# Nanobody against the molybdopterin synthase catalytic subunit: mutation walk-through

## The starting design and how it sits

The target is the catalytic subunit of bacterial molybdopterin synthase, an enzyme that helps build the molybdenum cofactor. The binder is a nanobody, whose three variable loops (CDR1, CDR2 and CDR3) do most of the touching.

Target sequence: MTDLNALVAKIKKETDPDKVGMIVCHNGVVRGTTRAGEKAEFLEIDADWNAWREIIAEMRQAPGISAVEAHLFTGRRQVGDDVMLVAVAGDIRENVFPVFETTVNRLKKEAVRKKEGLSPVR

Starting binder sequence: QVQLAESGGGLVQPGGSLRLSCSASGGTFIAIWNGWYRQAPGKQRELVASILLLDRVYTNYADSVKGRFTISRDNVEKRVYLEMNNLKPEDTAVYYCNAEIKKVQYWGQGTQVTVSS

Here is the predicted structure of the unmutated complex.
């Protein structure tokens, strides 16, 4: 089972502890309303995996970054289910926070496709 | 191989201004991170300002220079600048340009800035 604890454990196992001062995590979940305020029952998720891999590879090269780990739950996801997990590890906030923000934003915009399943009329 | 060169240092009175420039040669200038460091006599080298190019531009400054120094980058001319205003004697140091490209750090030879009456 993939969850943030698993990503964090992997990072701690695989990175040099002398170079990691923080790990920042994102746990995206399905919200019961759309950004427009409509009721949603589920989310359909797929990905452009080439874009996904390219973005992660680029972010790993940023200064002070030791790891960029991400997981996408594809297919139909119910309200409250996880959608996307991201963990970025590195030395200090000034290096990690920008890369974390950019990673989440680029993955969502360029690699992840989602379609909301709205509540039926009744 | 990428080589960095600083210019614009010199002697200036307190309250004065200088503009440092850093240029790169020997390859393409595709650093996503650039920094200015300084080292005063008898002190450790310290980061003064940095610029990080991701989906937008991020800048960061040492507390001692916030509001007085500005880092910027010209991607067309392939230069990084440090505008230094309201200079103080404690800003006296050798200033180094730094770039990180794919986890490899490149350093210039440094330029002396002296703030003195």
């Amino acid at each position: 089972m993939t969850d943030l604890n698993a990503l964090v454990a992997k990072i701690k196992k695989e990175t040099d502890p002398d170079k990691v001062g923080m790990i920042v995590c994102h746990n995206g979940v399905v919200r019961g309303t759309t950004r427009a305020g409509e009721k949603a029952e589920f989310l359909e998720i797929d990905a452009d995996w080439n874009a996904w891999r390219e973005i992660i590879a680029e972010m790993r090269q940023a200064p002070g970054i030791s790891a960029v780990e991400a997981h996408l739950f594809t297919g139909r996801r119910q309200v409250g289910d996880d959608v996307m997990l991201v963990a970025v590890a590195g030395d200090i906030r000034e290096n990690v926070f920008p890369v974390f923000e950019t990673t989440v934003n680029r993955l969502k915009k360029e690699a992840v496709r989602k379609k909301e399943g709205l509540s039926p009329v009744r | 191989q990428v080589q960095l060169a600083e210019s614009g240092g010199g002697l200036v009175q307190p309250g004065g201004s200088l503009r440092l420039s850093c240029s790169a040669s020997g390859g393409t200038f595709i650093a996503i991170w650039n920094g200015w460091y300084r080292q005063a006599p008898g002190k450790q080298r310290e980061l003064v300002a940095s610029i990080l190019l991701l989906d937008r531009v991020y800048t960061n400054y040492a507390d001692s220079v916030k509001g007085r120094f500005t880092i910027s980058r010209d991607n067309v001319e392939k230069r990084v600048y440090l505008e230094m205003n309201n200079l103080k004697p404690e800003d006296t140091a050798v200033y180094y340009c730094n770039a990180e490209i794919k986890k490899v750090q490149y350093w210039g030879q440094g330029t002396q800035v002296t703030v003195s009456s």

Numbering runs straight along each chain, not by an antibody scheme. Structures and effects alike are computed, not measured: a structure prediction model scored each interface, and every call on binding comes from that score.

The binder sits across two neighboring surfaces of the target. One is helical, with P98, V99, E101 and T102 at its center. The other is a loop containing A62, P63 and I65, with Q61 at its edge. CDR2 covers the helical side: L52, L54 and Y58 pack against P98, L54 also reaches V99 and T102, D55 hydrogen-bonds to T102, and R56 forms a salt bridge with E101. Beside CDR2, N60 rests on target E94. CDR1 places I32 and W33 over the loop, at A62 and P63. CDR3 adds E100 against P63, and K103, whose side chain hydrogen-bonds to the backbone of R60, A62 and I65.

Each step below changes the parent, meaning the best design so far.

## Y58→F and K102→R

In CDR2, Y58 packs on target P98 and hydrogen-bonds to E101. In CDR3, K102 only grazes Q61.

Effect on affinity, Y58→F with K102→R: beneficial, by prediction. Both mutations enter the parent.

F58 keeps the P98 contact but gives up the hydrogen bond, and R102 still just grazes Q61. Perhaps a plain ring suits the proline better than one carrying a hydroxyl, but the two mutations are not separated.

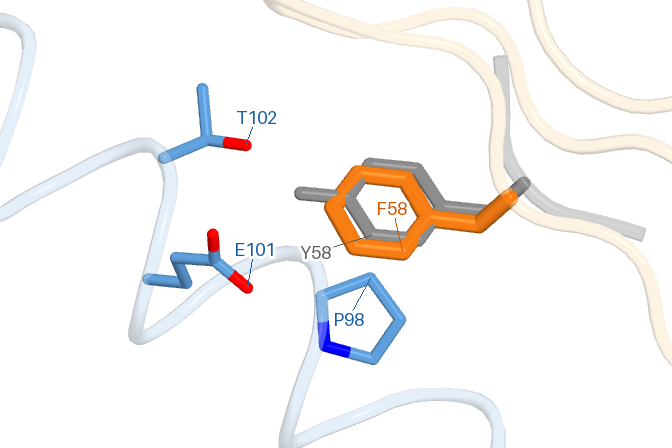
Close-up of Y58→F in the binder, old side chain gray and new one orange, with target residues P98, E101 and T102 in blue. In every panel, a dashed line is a polar contact in that particular model; the text follows the consensus of the predictions, so the two can differ.

## L52→D, L54→F and E100→V

L52 and L54 in CDR2 both pack on P98, and L54 also covers V99 and T102. E100 in CDR3 lies against P63.

Against the parent, this trio likely loses on binding, and by a wide margin. The parent stays.

The model no longer places the binder with confidence, so there are no new contacts to read. L52→D is one plausible culprit, since it puts a charge where a greasy side chain met a proline.

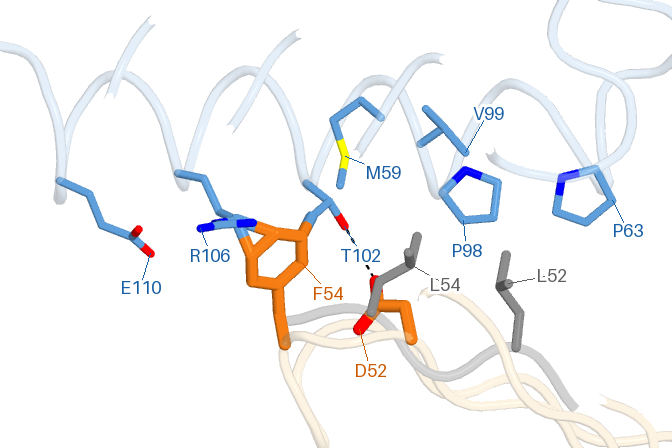
Close-up of L52→D and L54→F, with target residues M59, P63, P98, V99, T102, R106 and E110.

## I32→F, L54→F and R56→L

I32 in CDR1 packs on A62 and P63. L54 covers P98, V99 and T102, and R56 pairs with the negative charge of E101.

When you put these three into the binder, predicted affinity for the target falls sharply. The parent is unchanged.

No trustworthy placement survives. Leucine at 56 cannot pair with E101, which may be part of the cost, though the larger rings at 32 and 54 could matter too.

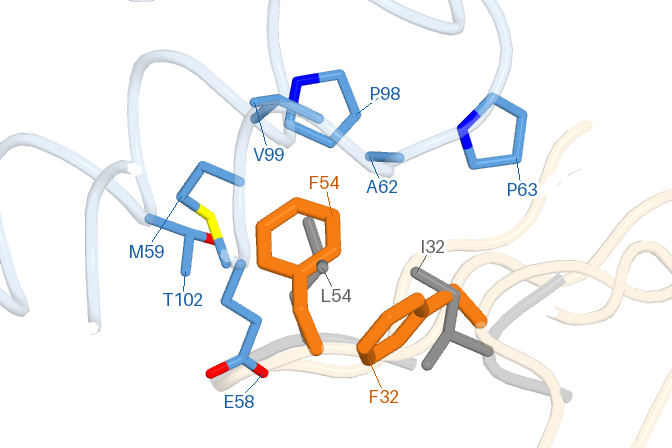
Close-up of I32→F and L54→F, laid onto the earlier design's pose, with target residues E58, M59, A62, P63, P98, V99 and T102.

## D55→T, R102→S and K103→G

D55 hydrogen-bonds to T102 and packs on it. R102 grazes Q61. K103 packs on Q61, and its side chain hydrogen-bonds to the backbone of A62 and I65.

The combined D55→T, R102→S and K103→G mutation severely compromises predicted affinity for the target. The parent stays.

The modelled complex becomes too uncertain to interpret. Glycine has no side chain to replace the lysine's hydrogen bonds, a likely contributor, but the trio is tested only together.

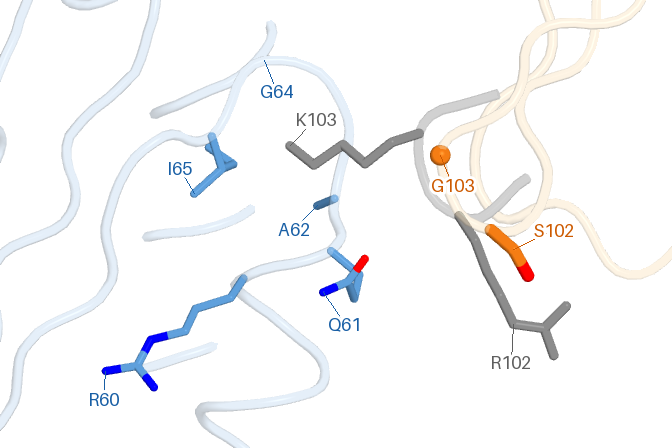
Close-up of R102→S and K103→G, laid onto the earlier design's pose, with target residues R60, Q61, A62, G64 and I65.

## I30→P and W33→Q

Both residues are in CDR1. I30 has no steady contact with the target, while W33 packs on P63.

The short version for I30→P with W33→Q: likely much worse binding. Neither is kept.

The binder's position can no longer be trusted. Glutamine offers P63 less greasy surface than tryptophan does, which may hurt, but the proline at 30 could equally be involved.

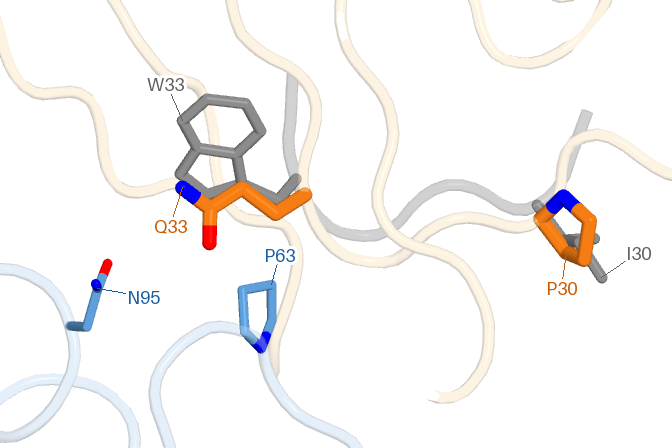
Close-up of I30→P and W33→Q, with target residues P63 and N95.

## I32→S and R102→V

I32 packs on A62 and P63, and R102 brushes Q61.

Effect on affinity, I32→S with R102→V: strongly detrimental, by prediction. The parent stays.

Once more there is no reliable interface to inspect. Serine is small and polar where isoleucine filled space against nonpolar residues, and valine drops a positive charge. Either change might contribute.

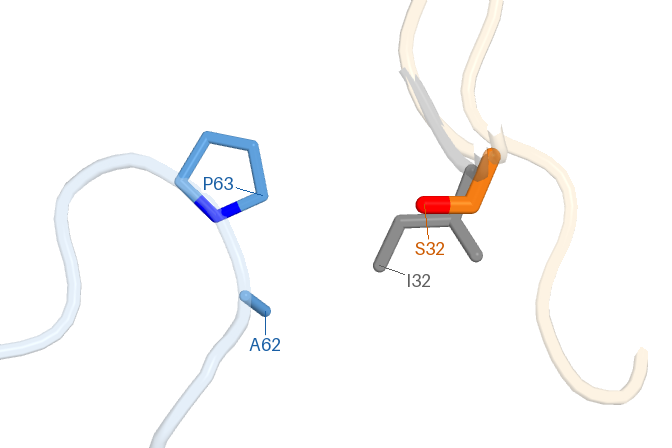
Close-up of I32→S, laid onto the earlier design's pose, with target residues A62 and P63.

## I30→P and L53→V

I30 returns to the test, this time with L53 in CDR2. Neither residue has a steady contact with the target.

Against the parent, I30→P with L53→V likely wins on binding. Both mutations are carried forward.

P30 and V53 make no steady contacts either, so the interface does not explain the gain. An indirect effect on loop shape is possible. This result also shows that proline at 30 can be tolerated.

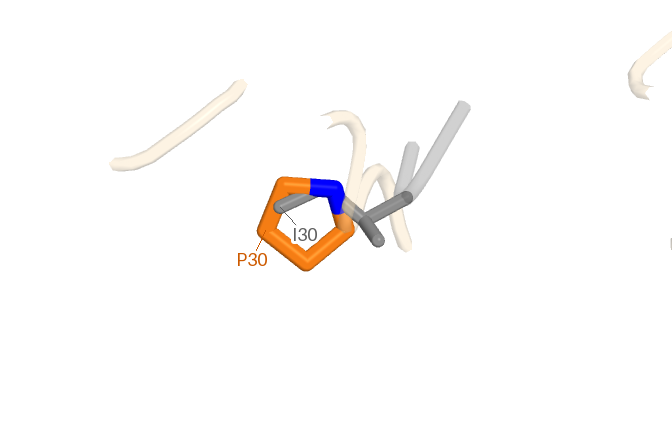
Close-up of I30→P, with no target residue close enough to be drawn.

## D55→G and F58→Y

D55 hydrogen-bonds to T102 and packs on it. F58 packs on P98 and E101. This step restores the starting tyrosine at 58.

When you put D55→G and F58→Y into the binder, predicted affinity for the target drops a long way. The parent stays.

The model loses its grip on the pose. Glycine cannot supply the side-chain hydrogen bond to T102, a reasonable suspect, though the tyrosine is not tested separately here.

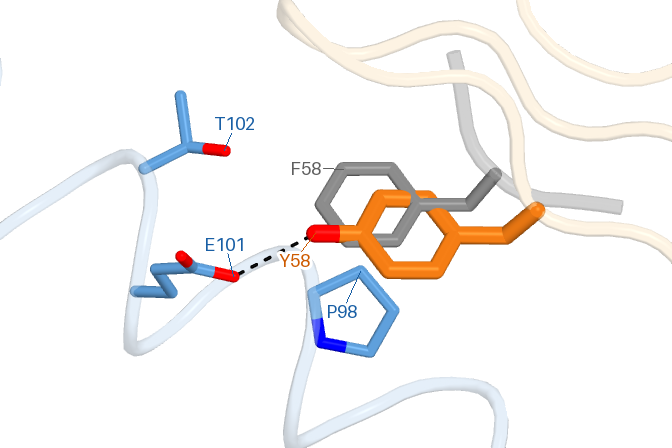
Close-up of F58→Y, with target residues P98, E101 and T102.

## I32→M

I32 now packs on A62 alone.

The I32→M mutation spares affinity for the target, by prediction: the two designs come out about level. The parent keeps I32.

M32 packs on A62 just as isoleucine did. Both side chains are nonpolar and of similar bulk, which probably explains the tie.

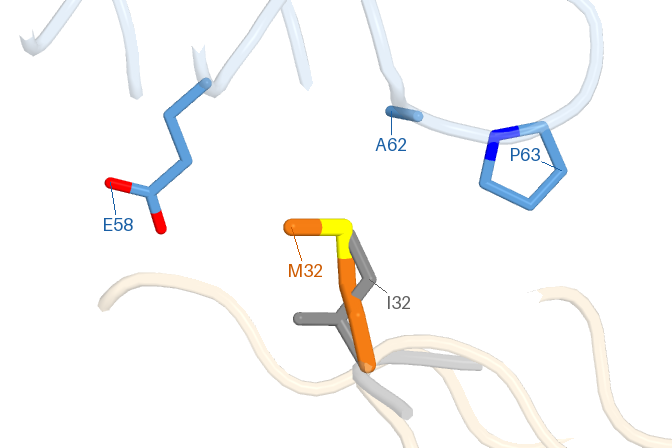
Close-up of I32→M, with target residues E58, A62 and P63.

## I32→M, W33→Q and E100→N

I32 packs on A62, while W33 and E100 both lie against P63.

The short version for this trio: likely better binding. All three mutations join the parent.

M32 stays on A62, and Q33 and N100 both stay on P63. L52 gains a contact with P63, while K103 loses its hydrogen bond to the backbone of A62. Since I32→M alone is neutral, the gain probably involves W33→Q, E100→N or the combination. Removing the glutamate's charge beside a proline may help.

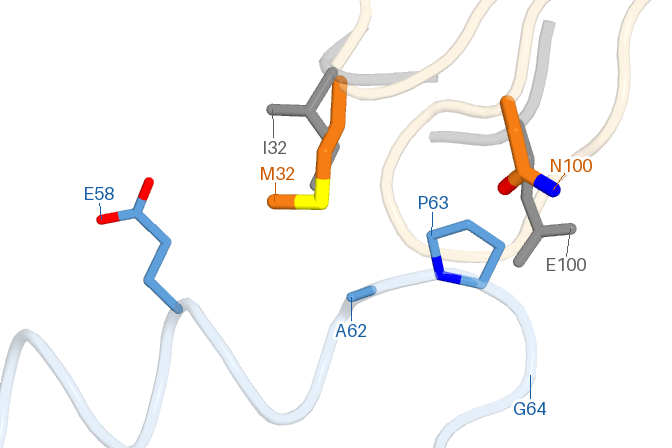
Close-up of I32→M and E100→N, with target residues E58, A62, P63 and G64.

## Q105→D

Q105 sits in CDR3 without a steady target contact.

Effect on affinity, Q105→D: beneficial, by prediction. D105 enters the parent.

D105 does not touch the target either, but nearby R102 now packs on Q61 and K103 packs on A62. The new negative charge may help steady these two positive side chains, an indirect effect the contacts suggest but do not prove.

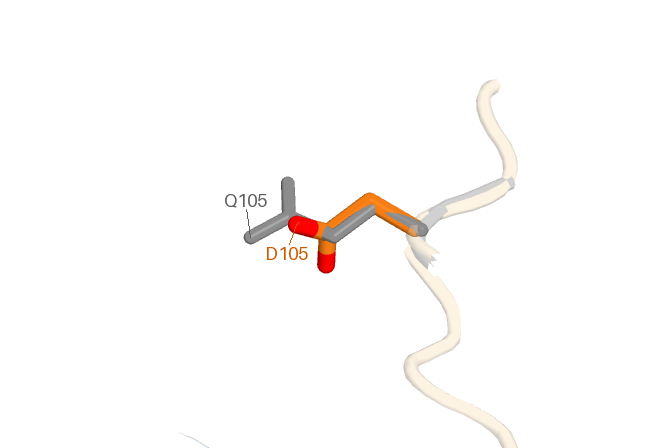
Close-up of Q105→D, with no target residue close enough to be drawn.

## L54→I and F58→L

L54 packs on P98, V99 and T102. F58 packs on P98 and E101.

Against the parent, L54→I with F58→L likely loses on binding, heavily. The parent stays.

No dependable pose remains. Both new residues are still greasy, so greasiness alone seems insufficient. Loss of the ring at 58 or the altered shape at 54 could be to blame.

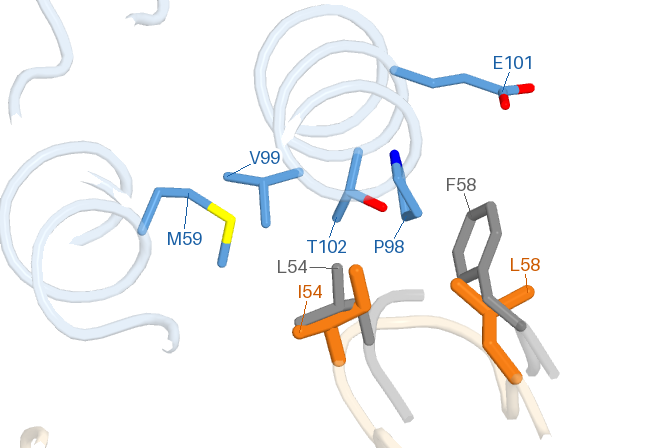
Close-up of L54→I and F58→L, with target residues M59, P98, V99, E101 and T102.

## R102→F

R102 packs on Q61 at the edge of the loop surface.

When you put R102→F into the binder, predicted affinity for the target falls steeply. The parent keeps arginine.

The placement becomes unreliable. With only one mutation, the loss belongs to this position: a bulky, uncharged ring seems a poor substitute for a long, positive side chain beside polar Q61.

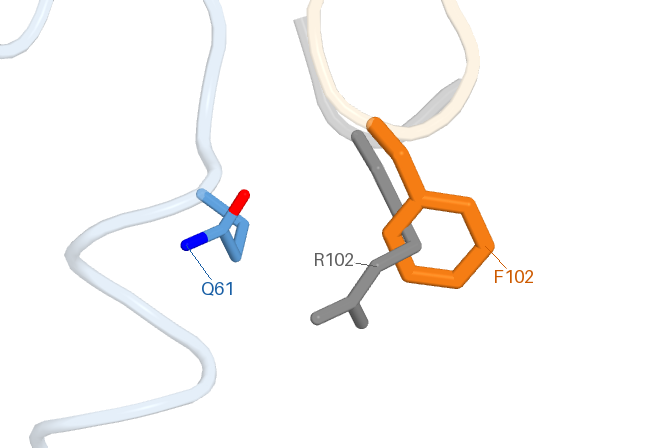
Close-up of R102→F, laid onto the earlier design's pose, with target residue Q61.

## F58→N

F58 packs on P98 and E101.

The F58→N mutation badly compromises predicted affinity for the target. The parent stays.

N58 still packs on P98 but loses E101. Asparagine is smaller and polar, and likely fills this spot less well than an aromatic ring.

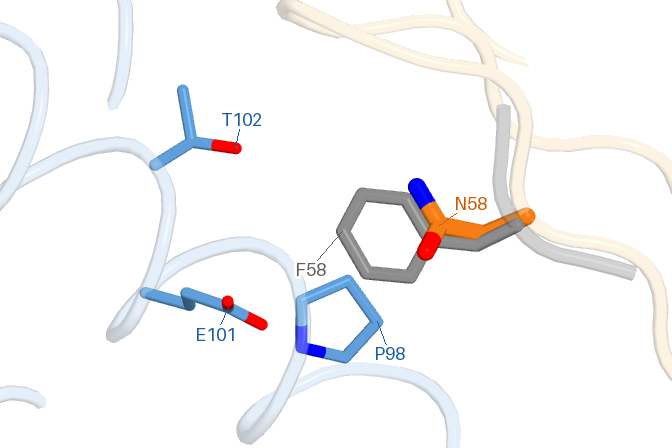
Close-up of F58→N, with target residues P98, E101 and T102.

## D55→T, R56→K and F58→M

D55 hydrogen-bonds to T102 and packs on T102 and R106, although its negative charge lies close to that of E101. R56 forms a salt bridge with E101, and F58 packs on P98 and E101.

The short version for D55→T, R56→K and F58→M: likely far worse binding. None is kept.

The contacts cannot be read with confidence. Lysine keeps the positive charge at 56, so charge alone does not rescue the trio. Losing the ring at 58 is a possible cause.

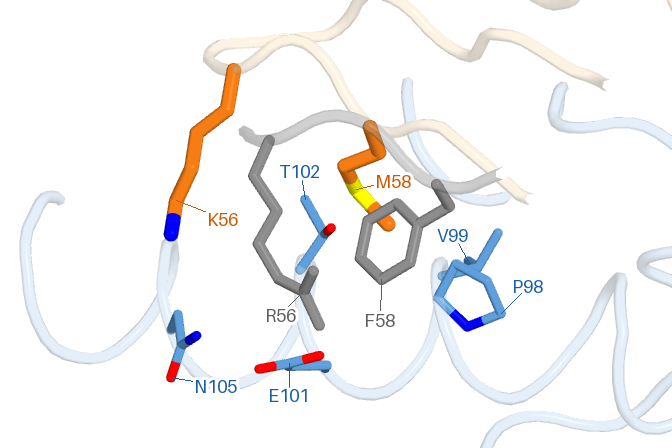
Close-up of R56→K and F58→M, with target residues P98, V99, E101, T102 and N105.

## L54→Q and D55→L

L54 packs on P98, V99 and T102. Next to it, D55 hydrogen-bonds to T102 and also touches R106.

Effect on affinity, L54→Q with D55→L: strongly detrimental, by prediction. The parent stays.

The model offers no firm pose. The pair puts a polar residue on a greasy patch and a greasy one where a hydrogen bond was made. Both swaps look unfavorable, but their shares are unknown.

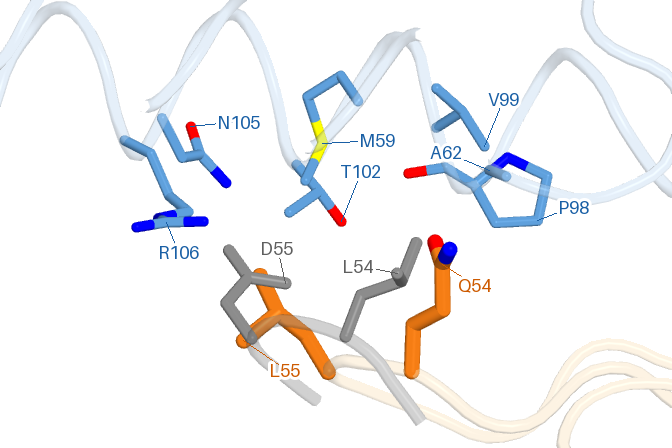
Close-up of L54→Q and D55→L, with target residues M59, A62, P98, V99, T102, N105 and R106.

## F58→M

F58 packs on P98 and E101, and this time it changes alone.

Against the parent, F58→M likely loses on binding by a large margin. The parent keeps phenylalanine.

M58 holds P98 but loses E101, and N60 loses its contact with E94. Methionine is nonpolar and fairly large, so the missing feature is probably the flat aromatic ring.

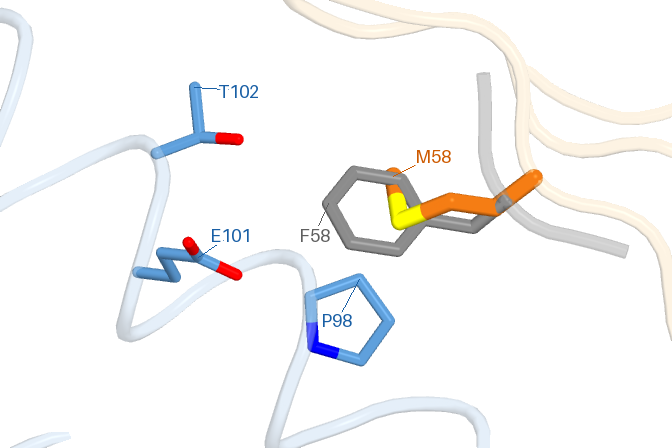
Close-up of F58→M, with target residues P98, E101 and T102.

## The best design

The best design is the parent after Q105→D. It combines Y58→F, K102→R, I30→P, L53→V, I32→M, W33→Q, E100→N and Q105→D. Its binding is predicted to be far better than the starting design's, with a confidently modelled interface.

Final binder sequence: QVQLAESGGGLVQPGGSLRLSCSASGGTFPAMQNGWYRQAPGKQRELVASILVLDRVFTNYADSVKGRFTISRDNVEKRVYLEMNNLKPEDTAVYYCNANIRKVDYWGQGTQVTVSS

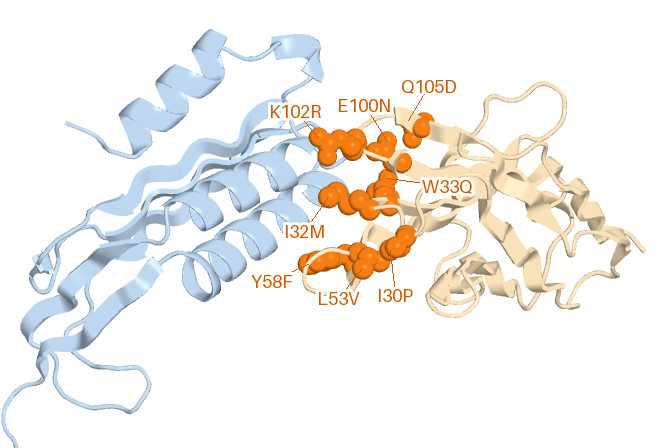
The whole final complex, target in pale blue and binder in pale orange, with side chains that differ from the start shown as orange spheres.

## What this target wants from a binder

On the helical side, the predictions favor phenylalanine at 58, against P98 and E101. Asparagine and methionine each lose heavily there on their own, so avoid trading the ring for a smaller polar or a flexible greasy side chain. Keep leucine at 52 and 54 for the greasy patch around P98 and V99, aspartate at 55 for T102, and arginine at 56 for E101. Replacements at these four positions fail only in combinations, so the case for each is suggestive.

On the loop side, a medium-sized nonpolar residue suits 32: isoleucine and methionine are predicted to be equivalent over A62. Q33 and N100 work together against P63, though W33→Q also appears in a losing pair, so its value may depend on its partners. Keep K103 for its hydrogen bonds to the loop backbone, again on combined evidence.

At the edge, keep arginine at 102 beside Q61 and avoid phenylalanine, which loses on its own. Aspartate at 105 helps without touching the target, a reminder that residues behind the interface can matter too.